# Substitutions in an antibody Fv against a TusA family sulfurtransferase

The starting design is an antibody Fv modelled against a strand and neighbouring loop of a TusA family sulfurtransferase from Halocatena marina.

Target: MTTHKTAEVLDTTGQNCPMPVVKTKQTIDQLEEGAILEVLATDPGSMSDLAGWAAATSDVELIEQDERSEIFTHYVRKTDS

Starting Fv: VH: QVQLVQSGAEVKKPGSSVKVSCKASGGSISRLLISWVRQAPGQGLEWMGWIDPDRGAENYAQKFQGRVIITADESSNTAYMELNSLKSEDTAVYYCAKGAVTWSGRGGSILSFYLDIWGQGTMVTVSS VL: DIVLTQTPLSLPVSLGDQASISCRSSQSLVDSNGRTFLHWYLQKPGQSPKLLIYKVSNRDSGVPDRFSGSGSGTDFTLKISRVEAEDLGVYFCSQTSYSNTLTFGAGTKLELK

The predicted pose of the binder on its target:
Amino acid sequence: MTTHKTAEVLDTTGQNCPMPVVKTKQTIDQLEEGAILEVLATDPGSMSDLAGWAAATSDVELIEQDERSEIFTHYVRKTDS
Amino acid sequence: QVQLVQSGAEVKKPGSSVKVSCKASGGSISRLLISWVRQAPGQGLEWMGWIDPDRGAENYAQKFQGRVIITADESSNTAYMELNSLKSEDTAVYYCAKGAVTWSGRGGSILSFYLDIWGQGTMVTVSS
Amino acid sequence: DIVLTQTPLSLPVSLGDQASISCRSSQSLVDSNGRTFLHWYLQKPGQSPKLLIYKVSNRDSGVPDRFSGSGSGTDFTLKISRVEAEDLGVYFCSQTSYSNTLTFGAGTKLELK
Repeated sequence: MTTHKTAEVLDTTGQNCPMPVVKTKQTIDQLEEGAILEVLATDPGSMSDLAGWAAATSDVELIEQDERSEIFTHYVRKTDS
Repeated sequence: QVQLVQSGAEVKKPGSSVKVSCKASGGSISRLLISWVRQAPGQGLEWMGWIDPDRGAENYAQKFQGRVIITADESSNTAYMELNSLKSEDTAVYYCAKGAVTWSGRGGSILSFYLDIWGQGTMVTVSS
Repeated sequence: DIVLTQTPLSLPVSLGDQASISCRSSQSLVDSNGRTFLHWYLQKPGQSPKLLIYKVSNRDSGVPDRFSGSGSGTDFTLKISRVEAEDLGVYFCSQTSYSNTLTFGAGTKLELK
């Protein structure tokens, strides 16, 4: 069993800030409440950017972030607003 | 990809200390969570502790608290494990290993880690 | 403190057999958010341990799909659908669900009959 049931994988590898946040917002706005978006990034700045964005956004929750070598994986849930 | 290369085998007398090195390549030691794990001959694995140099944090298994010191030196890209007051039961292979880390989305604390890249091991023999 | 109990400690097999290795935790490894940080490592003869499966069921890169991990709560299983010679060695479960520490099971030696 995987850690999370994800509705979609969004690949932002190779892209620098702010593109991981921008694409995450665009994608999660189109997802159903309760859905989990898995976001892949290579920019280490994505860690603080997604954390800050999620903290300021009422209809999302950042569940966790995996850091392995140069790959960062962010799990974002669409919540009600 | 990160690689970890350890210093060579050592033979030590009881009561002395050993300091094993673990040199990283393919990434900065400062950005790595480095654990030390030992294995006595024919035995299982024992986790000793970790260091997170960027956050200035470290954690030790209770069994080794007070005898082990884990450090990192950014200028040489090397982590170290020093074990003091050696006894014959400290005879083991000592591994360094890099953690893959899961961080909490709230507050940025470590939730978990697992050891995804391992050094080749360093045999330390303690004999009189 | 968490104790991980692996059974069996030695598992003799023939090549092509299915193998099943159990890891039981003294306390539930499921956190309040449903996350479980139970991992498996393989140490082949004369080698360093290597990550095999992380977070219960996720195969590490390059791990064949004949390996599968499952379980929840206190009971976890590693299965090998068809044992090959390269699978021989010692399997360790580990947990990191508590206190930023790591605990290993005692290991299960997979060996030829």

H: and L: mark the binder's heavy and light chains, and target residues have no prefix. Numbering is sequential along each chain.

CDR-H3 runs beside the target strand, with H:V101, H:W103 and H:G105 making backbone hydrogen bonds to E67, Q65 and I63. Basic binder residues meet the strand's acids, while H:D116 and L:D60 pair with R68.

All structures and binding effects here are computed, not measured. Each mutant is compared with the template, the best design so far.

## H:Y114G and L:S57N

H:Y114 grazes R68, and L:S57 grazes M1 and T2. What is the predicted outcome?

A large reduction, with no reliable pose. Such light contacts hardly explain it, though glycine may loosen CDR-H3.

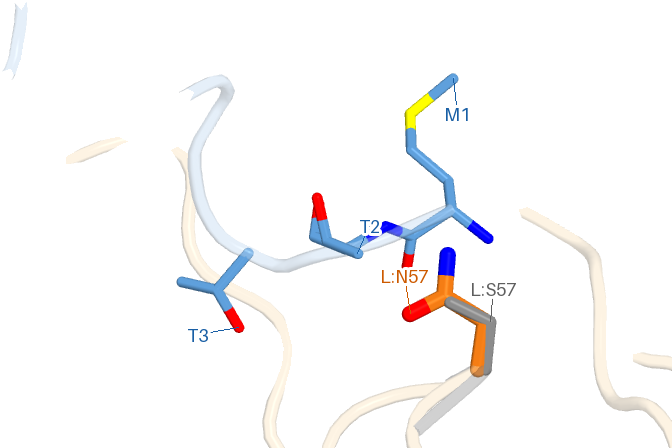
L:S57N overlaid on the template's pose near M1, T2 and T3, with old side chains gray, new ones orange and target residues blue. Each close-up shows one of several predicted models, with close polar atoms joined by dashes; the discussion ignores those that don't recur across predictions.

## H:S104G and L:D60F

H:S104 brushes I63, E64 and Q65, while L:D60 salt-bridges R68. How does modelled binding respond?

It falls steeply, and the pose is uncertain. Added loop flexibility or the missing charge could be responsible.

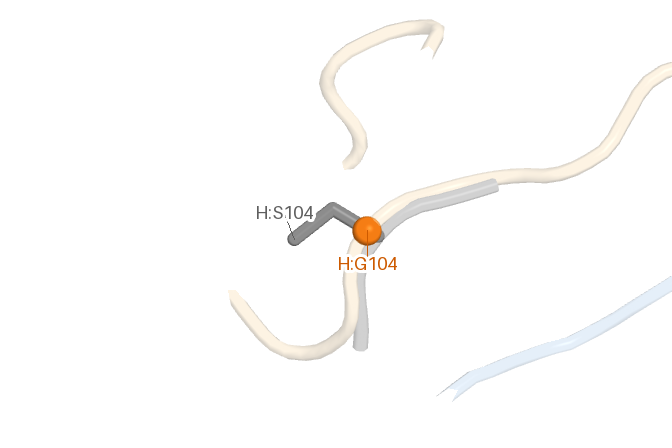
H:S104G, with no target residue close enough to draw.

## H:G26K, L:Y54N and L:D60S

H:G26 skims E70, framework residue L:Y54 skims R68, and L:D60 pairs with that arginine. Is this mutant predicted to bind less well?

Yes, far less well, with no dependable placement. Shrinking both light-chain side chains may leave R68 poorly supported.

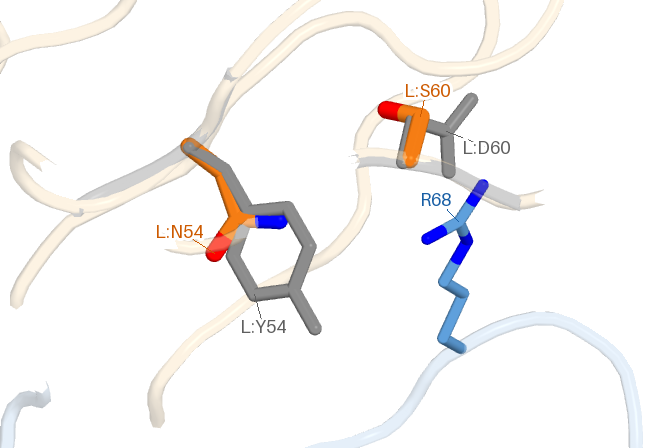
L:D60S and L:Y54N near R68, overlaid on the template's pose.

## H:V101H and H:T102E

H:V101 bonds to E67's backbone. H:T102 rests against E64 and hydrogen-bonds to D66. If only predicted gains count, does this mutant qualify?

It does not; binding drops sharply and no clear pose emerges. Glutamate between two target acids probably suffers repulsion, though histidine may contribute.

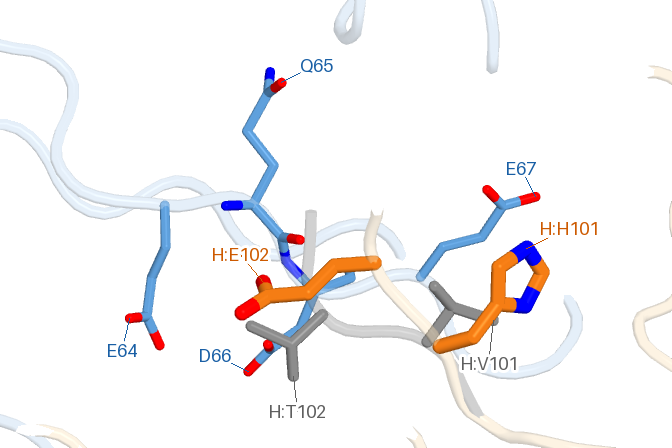
H:T102E and H:V101H beside E64 through E67, overlaid on the template's pose.

## H:L111Y and L:N58D

H:L111 lightly touches E64, as L:N58 does T2 and T3. Do these substitutions raise, lower or preserve predicted binding?

They lower it greatly, leaving the pose unresolved. These marginal contacts offer no clear explanation.

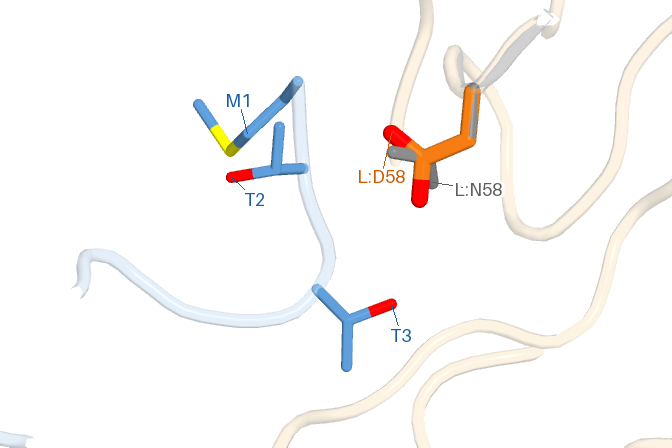
L:N58D near M1, T2 and T3, overlaid on the template's pose.

## H:R31Y and H:L111Y

H:R31 salt-bridges E67, and H:L111 grazes E64. What outcome is expected?

A large reduction, without a trustworthy pose. Tyrosine cannot replace arginine's charge, but H:L111Y, now in two failed mutants, is equally suspect.

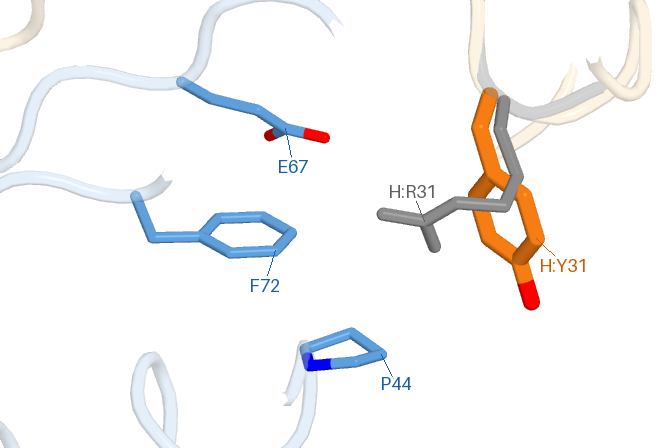
H:R31Y near P44, E67 and F72, overlaid on the template's pose.

## H:G105K and H:I117L

H:G105 bonds to I63's backbone, and H:I117 brushes S69. What is the predicted consequence?

Reduced binding. H:K105 only skims A51, E61, L62 and Q65, and H:L117 makes no lasting contact. The I63 bond goes, along with H:W103's packing on Q65 and L:R35's salt bridge to E64. A side chain at H:105 may disrupt the close backbone pairing.

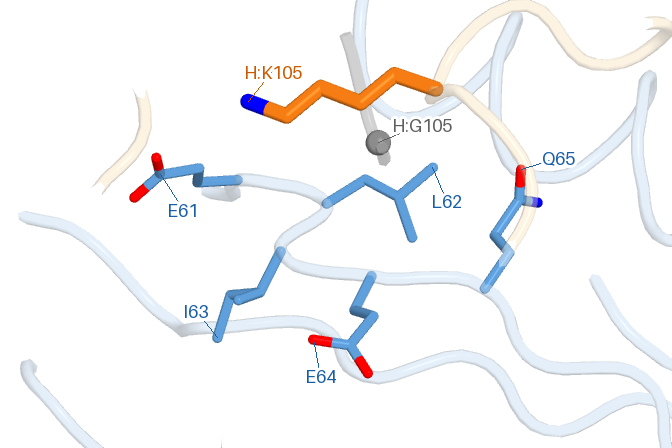
H:G105K beside E61 through Q65.

## H:G26L, H:S104A and H:I117V

H:G26 lightly touches E70, H:S104 the stretch from I63 to Q65, and H:I117 S69. Is modelled binding weaker?

Yes, and the pose shifts. H:A104 meets M47 and bonds through its backbone to Q65, while H:L26 and H:V117 lose touch. H:R31 and H:D54 gain hydrogen bonds to N16 and G45, but H:D54 nears the like-charged D43. Lost packing by H:A100 on R68, H:T102 on E64 and H:W103 on M47 probably outweighs the gains.

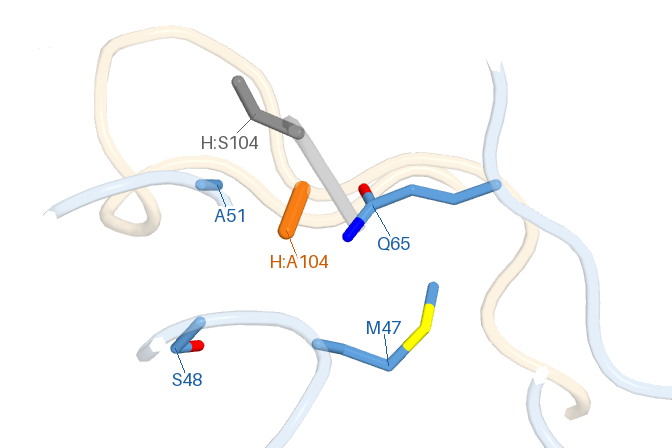
H:S104A near M47, S48, A51 and Q65, with the old binder overlaid on the new pose.

## H:S104G, L:Y54W and L:K55N

H:S104 skims I63 through Q65, L:Y54 skims R68, and L:K55 salt-bridges E64 and D66. Does this mutant qualify as a predicted gain?

No; binding falls heavily, with no settled pose. Removing lysine's charge from this acidic patch is a plausible cause, though H:S104G also appears in an earlier failure.

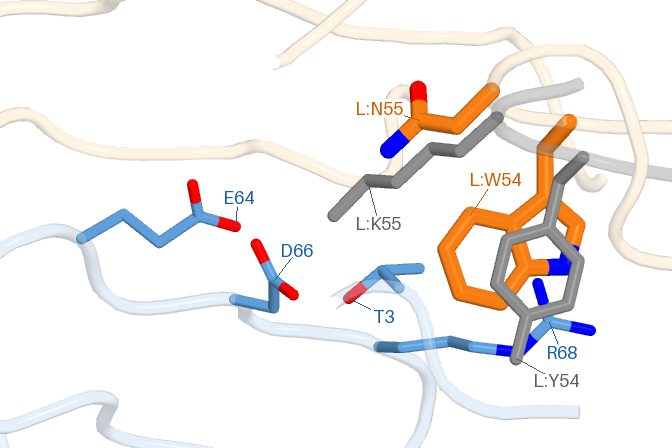
L:K55N and L:Y54W near T3, E64, D66 and R68.

## H:V101I and H:D116E

H:V101 bonds to E67's backbone, and H:D116 lies against R68 in a salt bridge. Does predicted binding rise, fall or hold?

It rises, and this mutant becomes the template. H:I101 keeps the backbone bond. H:E116 retains R68 and also bonds to S69's backbone, probably thanks to its longer reach. Hydrogen bonds appear from H:Y114 to D66, L:R35 to I63 and L:Y54 to R68, although H:W103 stops packing on Q65.

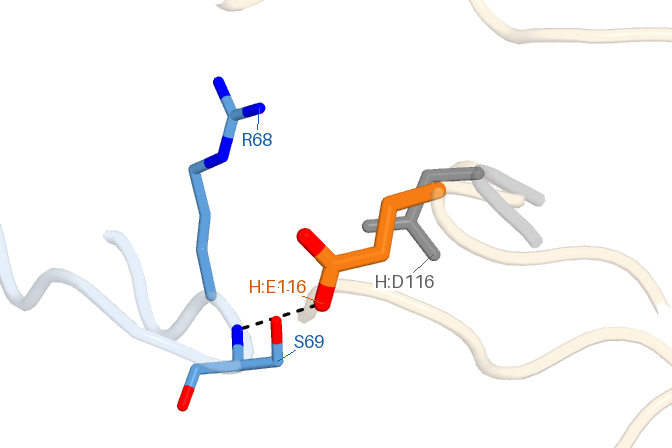
H:D116E beside R68 and S69.

## H:A100N, H:T102V and H:G105A

H:A100 rests on R68, H:T102 contacts E64 and bonds to D66, and H:G105 pairs with I63. What is the computed outcome?

A large reduction, with no credible pose. Valine lacks the hydroxyl suited to D66, and the other substitutions may crowd the strand.

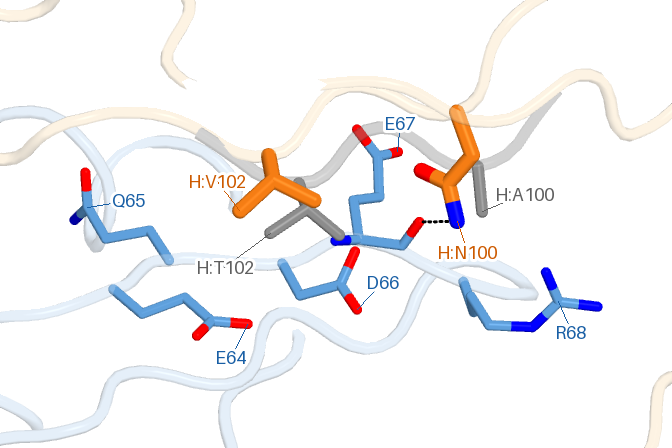
H:T102V and H:A100N beside E64 through R68.

## H:T102L and H:S104K

H:T102 touches E64 and bonds to D66, while H:S104 now grazes only I63. How does predicted binding respond?

It is greatly reduced, and placement is uncertain. Every replacement of H:T102 accompanies a steep loss, suggesting that a small hydroxyl side chain matters, though none is tested alone.

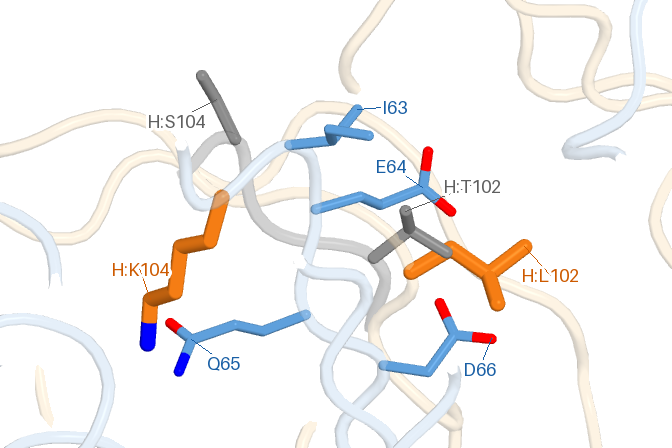
H:T102L and H:S104K beside I63 through D66, overlaid on the template's pose.

## L:Y54L and L:D60I

L:Y54 lies against R68 and hydrogen-bonds to it, and L:D60 salt-bridges it. Is this mutant expected to bind less well?

No, about as well, and the template stays. L:L54 still packs against R68, while L:I60 merely brushes it. Both polar bonds seem dispensable here, perhaps because H:E116 also pairs with the arginine. That cautions against blaming earlier losses on L:D60's charge alone.

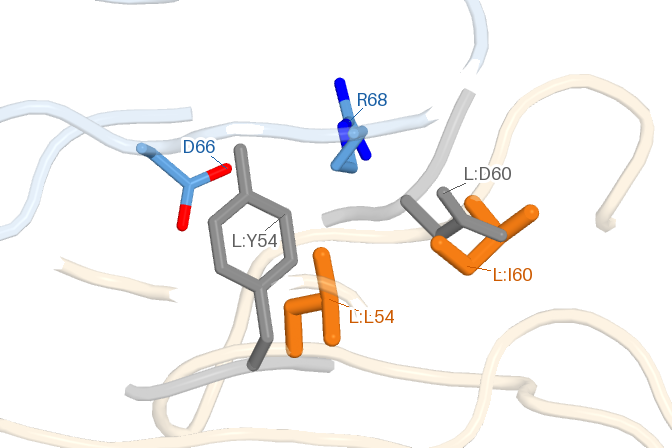
L:Y54L and L:D60I near D66 and R68.

## H:L32F and L:N33D

Neither H:L32 nor L:N33, each in its chain's first CDR, touches the target consistently. Does this mutant count as a predicted gain?

It does; binding goes up, making it the template. Neither new side chain holds a target contact, but H:V2 now meets S69, and L:S57 packs against M1 and bonds to its backbone. The benefit is presumably indirect.

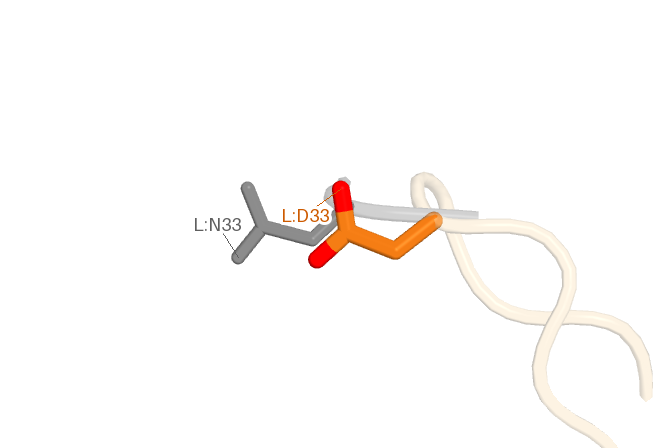
L:N33D, with no target residue close enough to draw.

## H:K98R, H:I101L and H:G105S

H:K98 rests on S69, while H:I101 and H:G105 bond to the backbones of E67 and I63. Is modelled binding raised, lowered or preserved?

It is lowered substantially. H:R98 keeps S69, and H:L101 keeps its bond and adds packing on E67. H:S105 trades I63 for packing and a hydrogen bond at L62, and L:S57 releases M1. Losing glycine again seems costly, although its effect is never isolated.

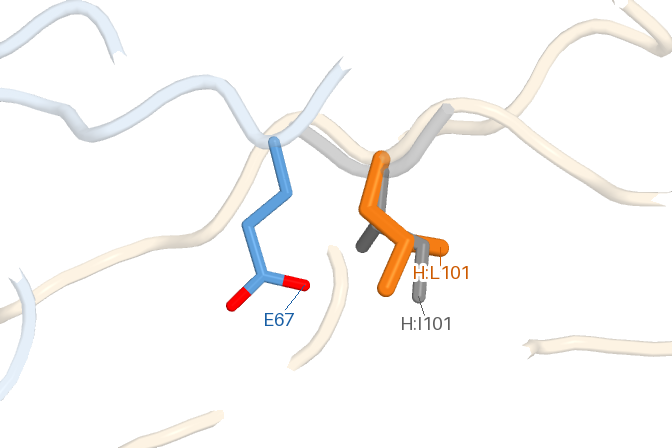
H:I101L beside E67.

## H:W103F, H:Y114D and L:T96V

In this template H:W103 packs against M47 and Q65, bonds to Q65's backbone and hydrogen-bonds to E67. H:Y114 bonds to D66 and rests on D66 and R68. L:T96 has no stable contact. What is the predicted outcome?

An improvement, giving a new template. H:F103 keeps M47 and the backbone bond, and now packs against E67. H:D114 salt-bridges R68, while L:V96 stays clear. H:R31 gains P44, though H:V2 and H:K98 lose S69 and L:S57 loses its M1 bond. The new charge pair plausibly helps, but the substitutions share the credit.

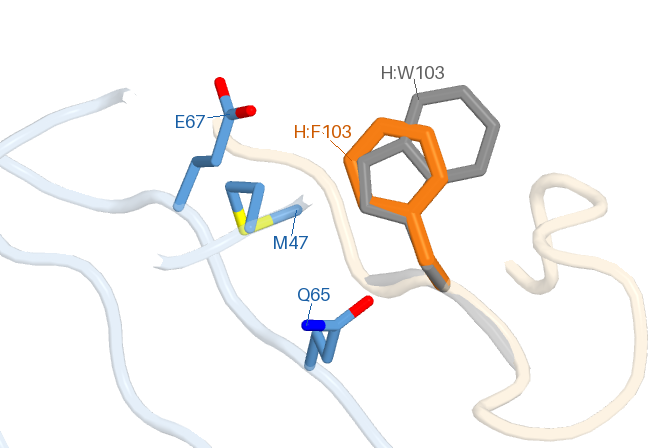
H:W103F among M47, Q65 and E67.

## H:R106F and H:E116D

H:R106 salt-bridges E61, and H:E116 now hydrogen-bonds to S69's backbone and side chain. What is the expected consequence?

Reduced binding. H:F106 only packs against E61, and the shorter H:D116 pairs with R68 instead of S69. Either the lost E61 charge pair or the lost reach could explain it.

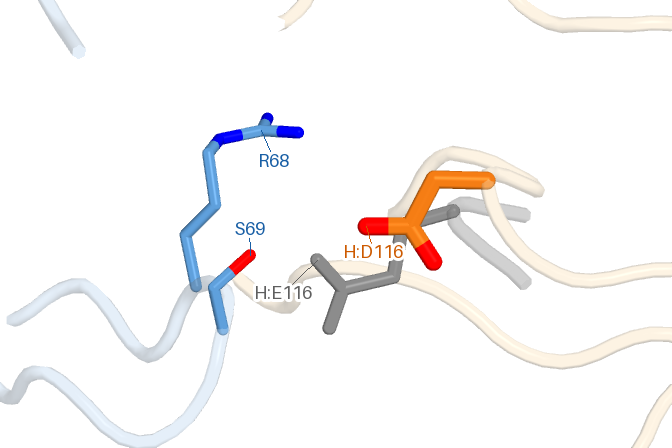
H:E116D beside R68 and S69.

## What the predictions favor

The best design carries H:L32F, H:V101I, H:W103F, H:Y114D, H:D116E, L:N33D and L:T96V. It is predicted to bind far better than the start, with a confidently modelled interface.

Final Fv: VH: QVQLVQSGAEVKKPGSSVKVSCKASGGSISRFLISWVRQAPGQGLEWMGWIDPDRGAENYAQKFQGRVIITADESSNTAYMELNSLKSEDTAVYYCAKGAITFSGRGGSILSFDLEIWGQGTMVTVSS VL: DIVLTQTPLSLPVSLGDQASISCRSSQSLVDSDGRTFLHWYLQKPGQSPKLLIYKVSNRDSGVPDRFSGSGSGTDFTLKISRVEAEDLGVYFCSQVSYSNTLTFGAGTKLELK

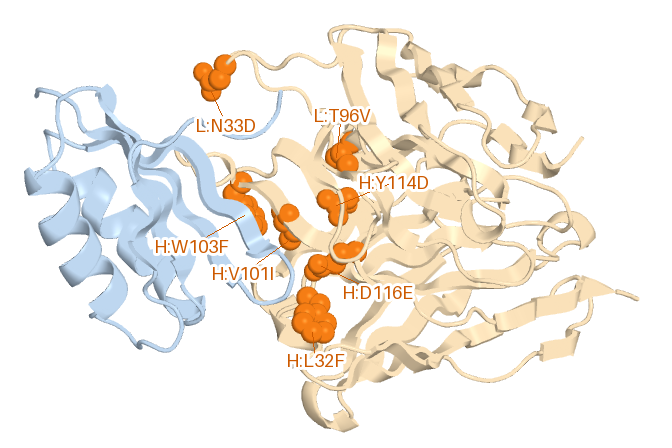
The final complex, with the target pale blue, the binder pale orange and side chains that differ from the start as orange spheres.

The predictions favor a CDR-H3 paired backbone to backbone with I63, Q65 and E67. That goes with a branched hydrophobic residue at H:101, threonine at H:102 for D66, an aromatic at H:103 against M47, and glycine at H:105.

The target's acids suit basic partners: H:R106 for E61, L:R35 and L:K55 for E64, L:K55 also for D66, H:R55 for E67 and H:K98 for E70. R68 suits an acid at H:114, with packing from H:A100 and L:Y54, while glutamate at H:116 reaches S69.

The predictions argue against replacing H:T102, H:S104 or H:G105, putting tyrosine at H:111, or removing positive charge opposite the acidic strand. Since every mutant combines substitutions, these preferences remain inferences.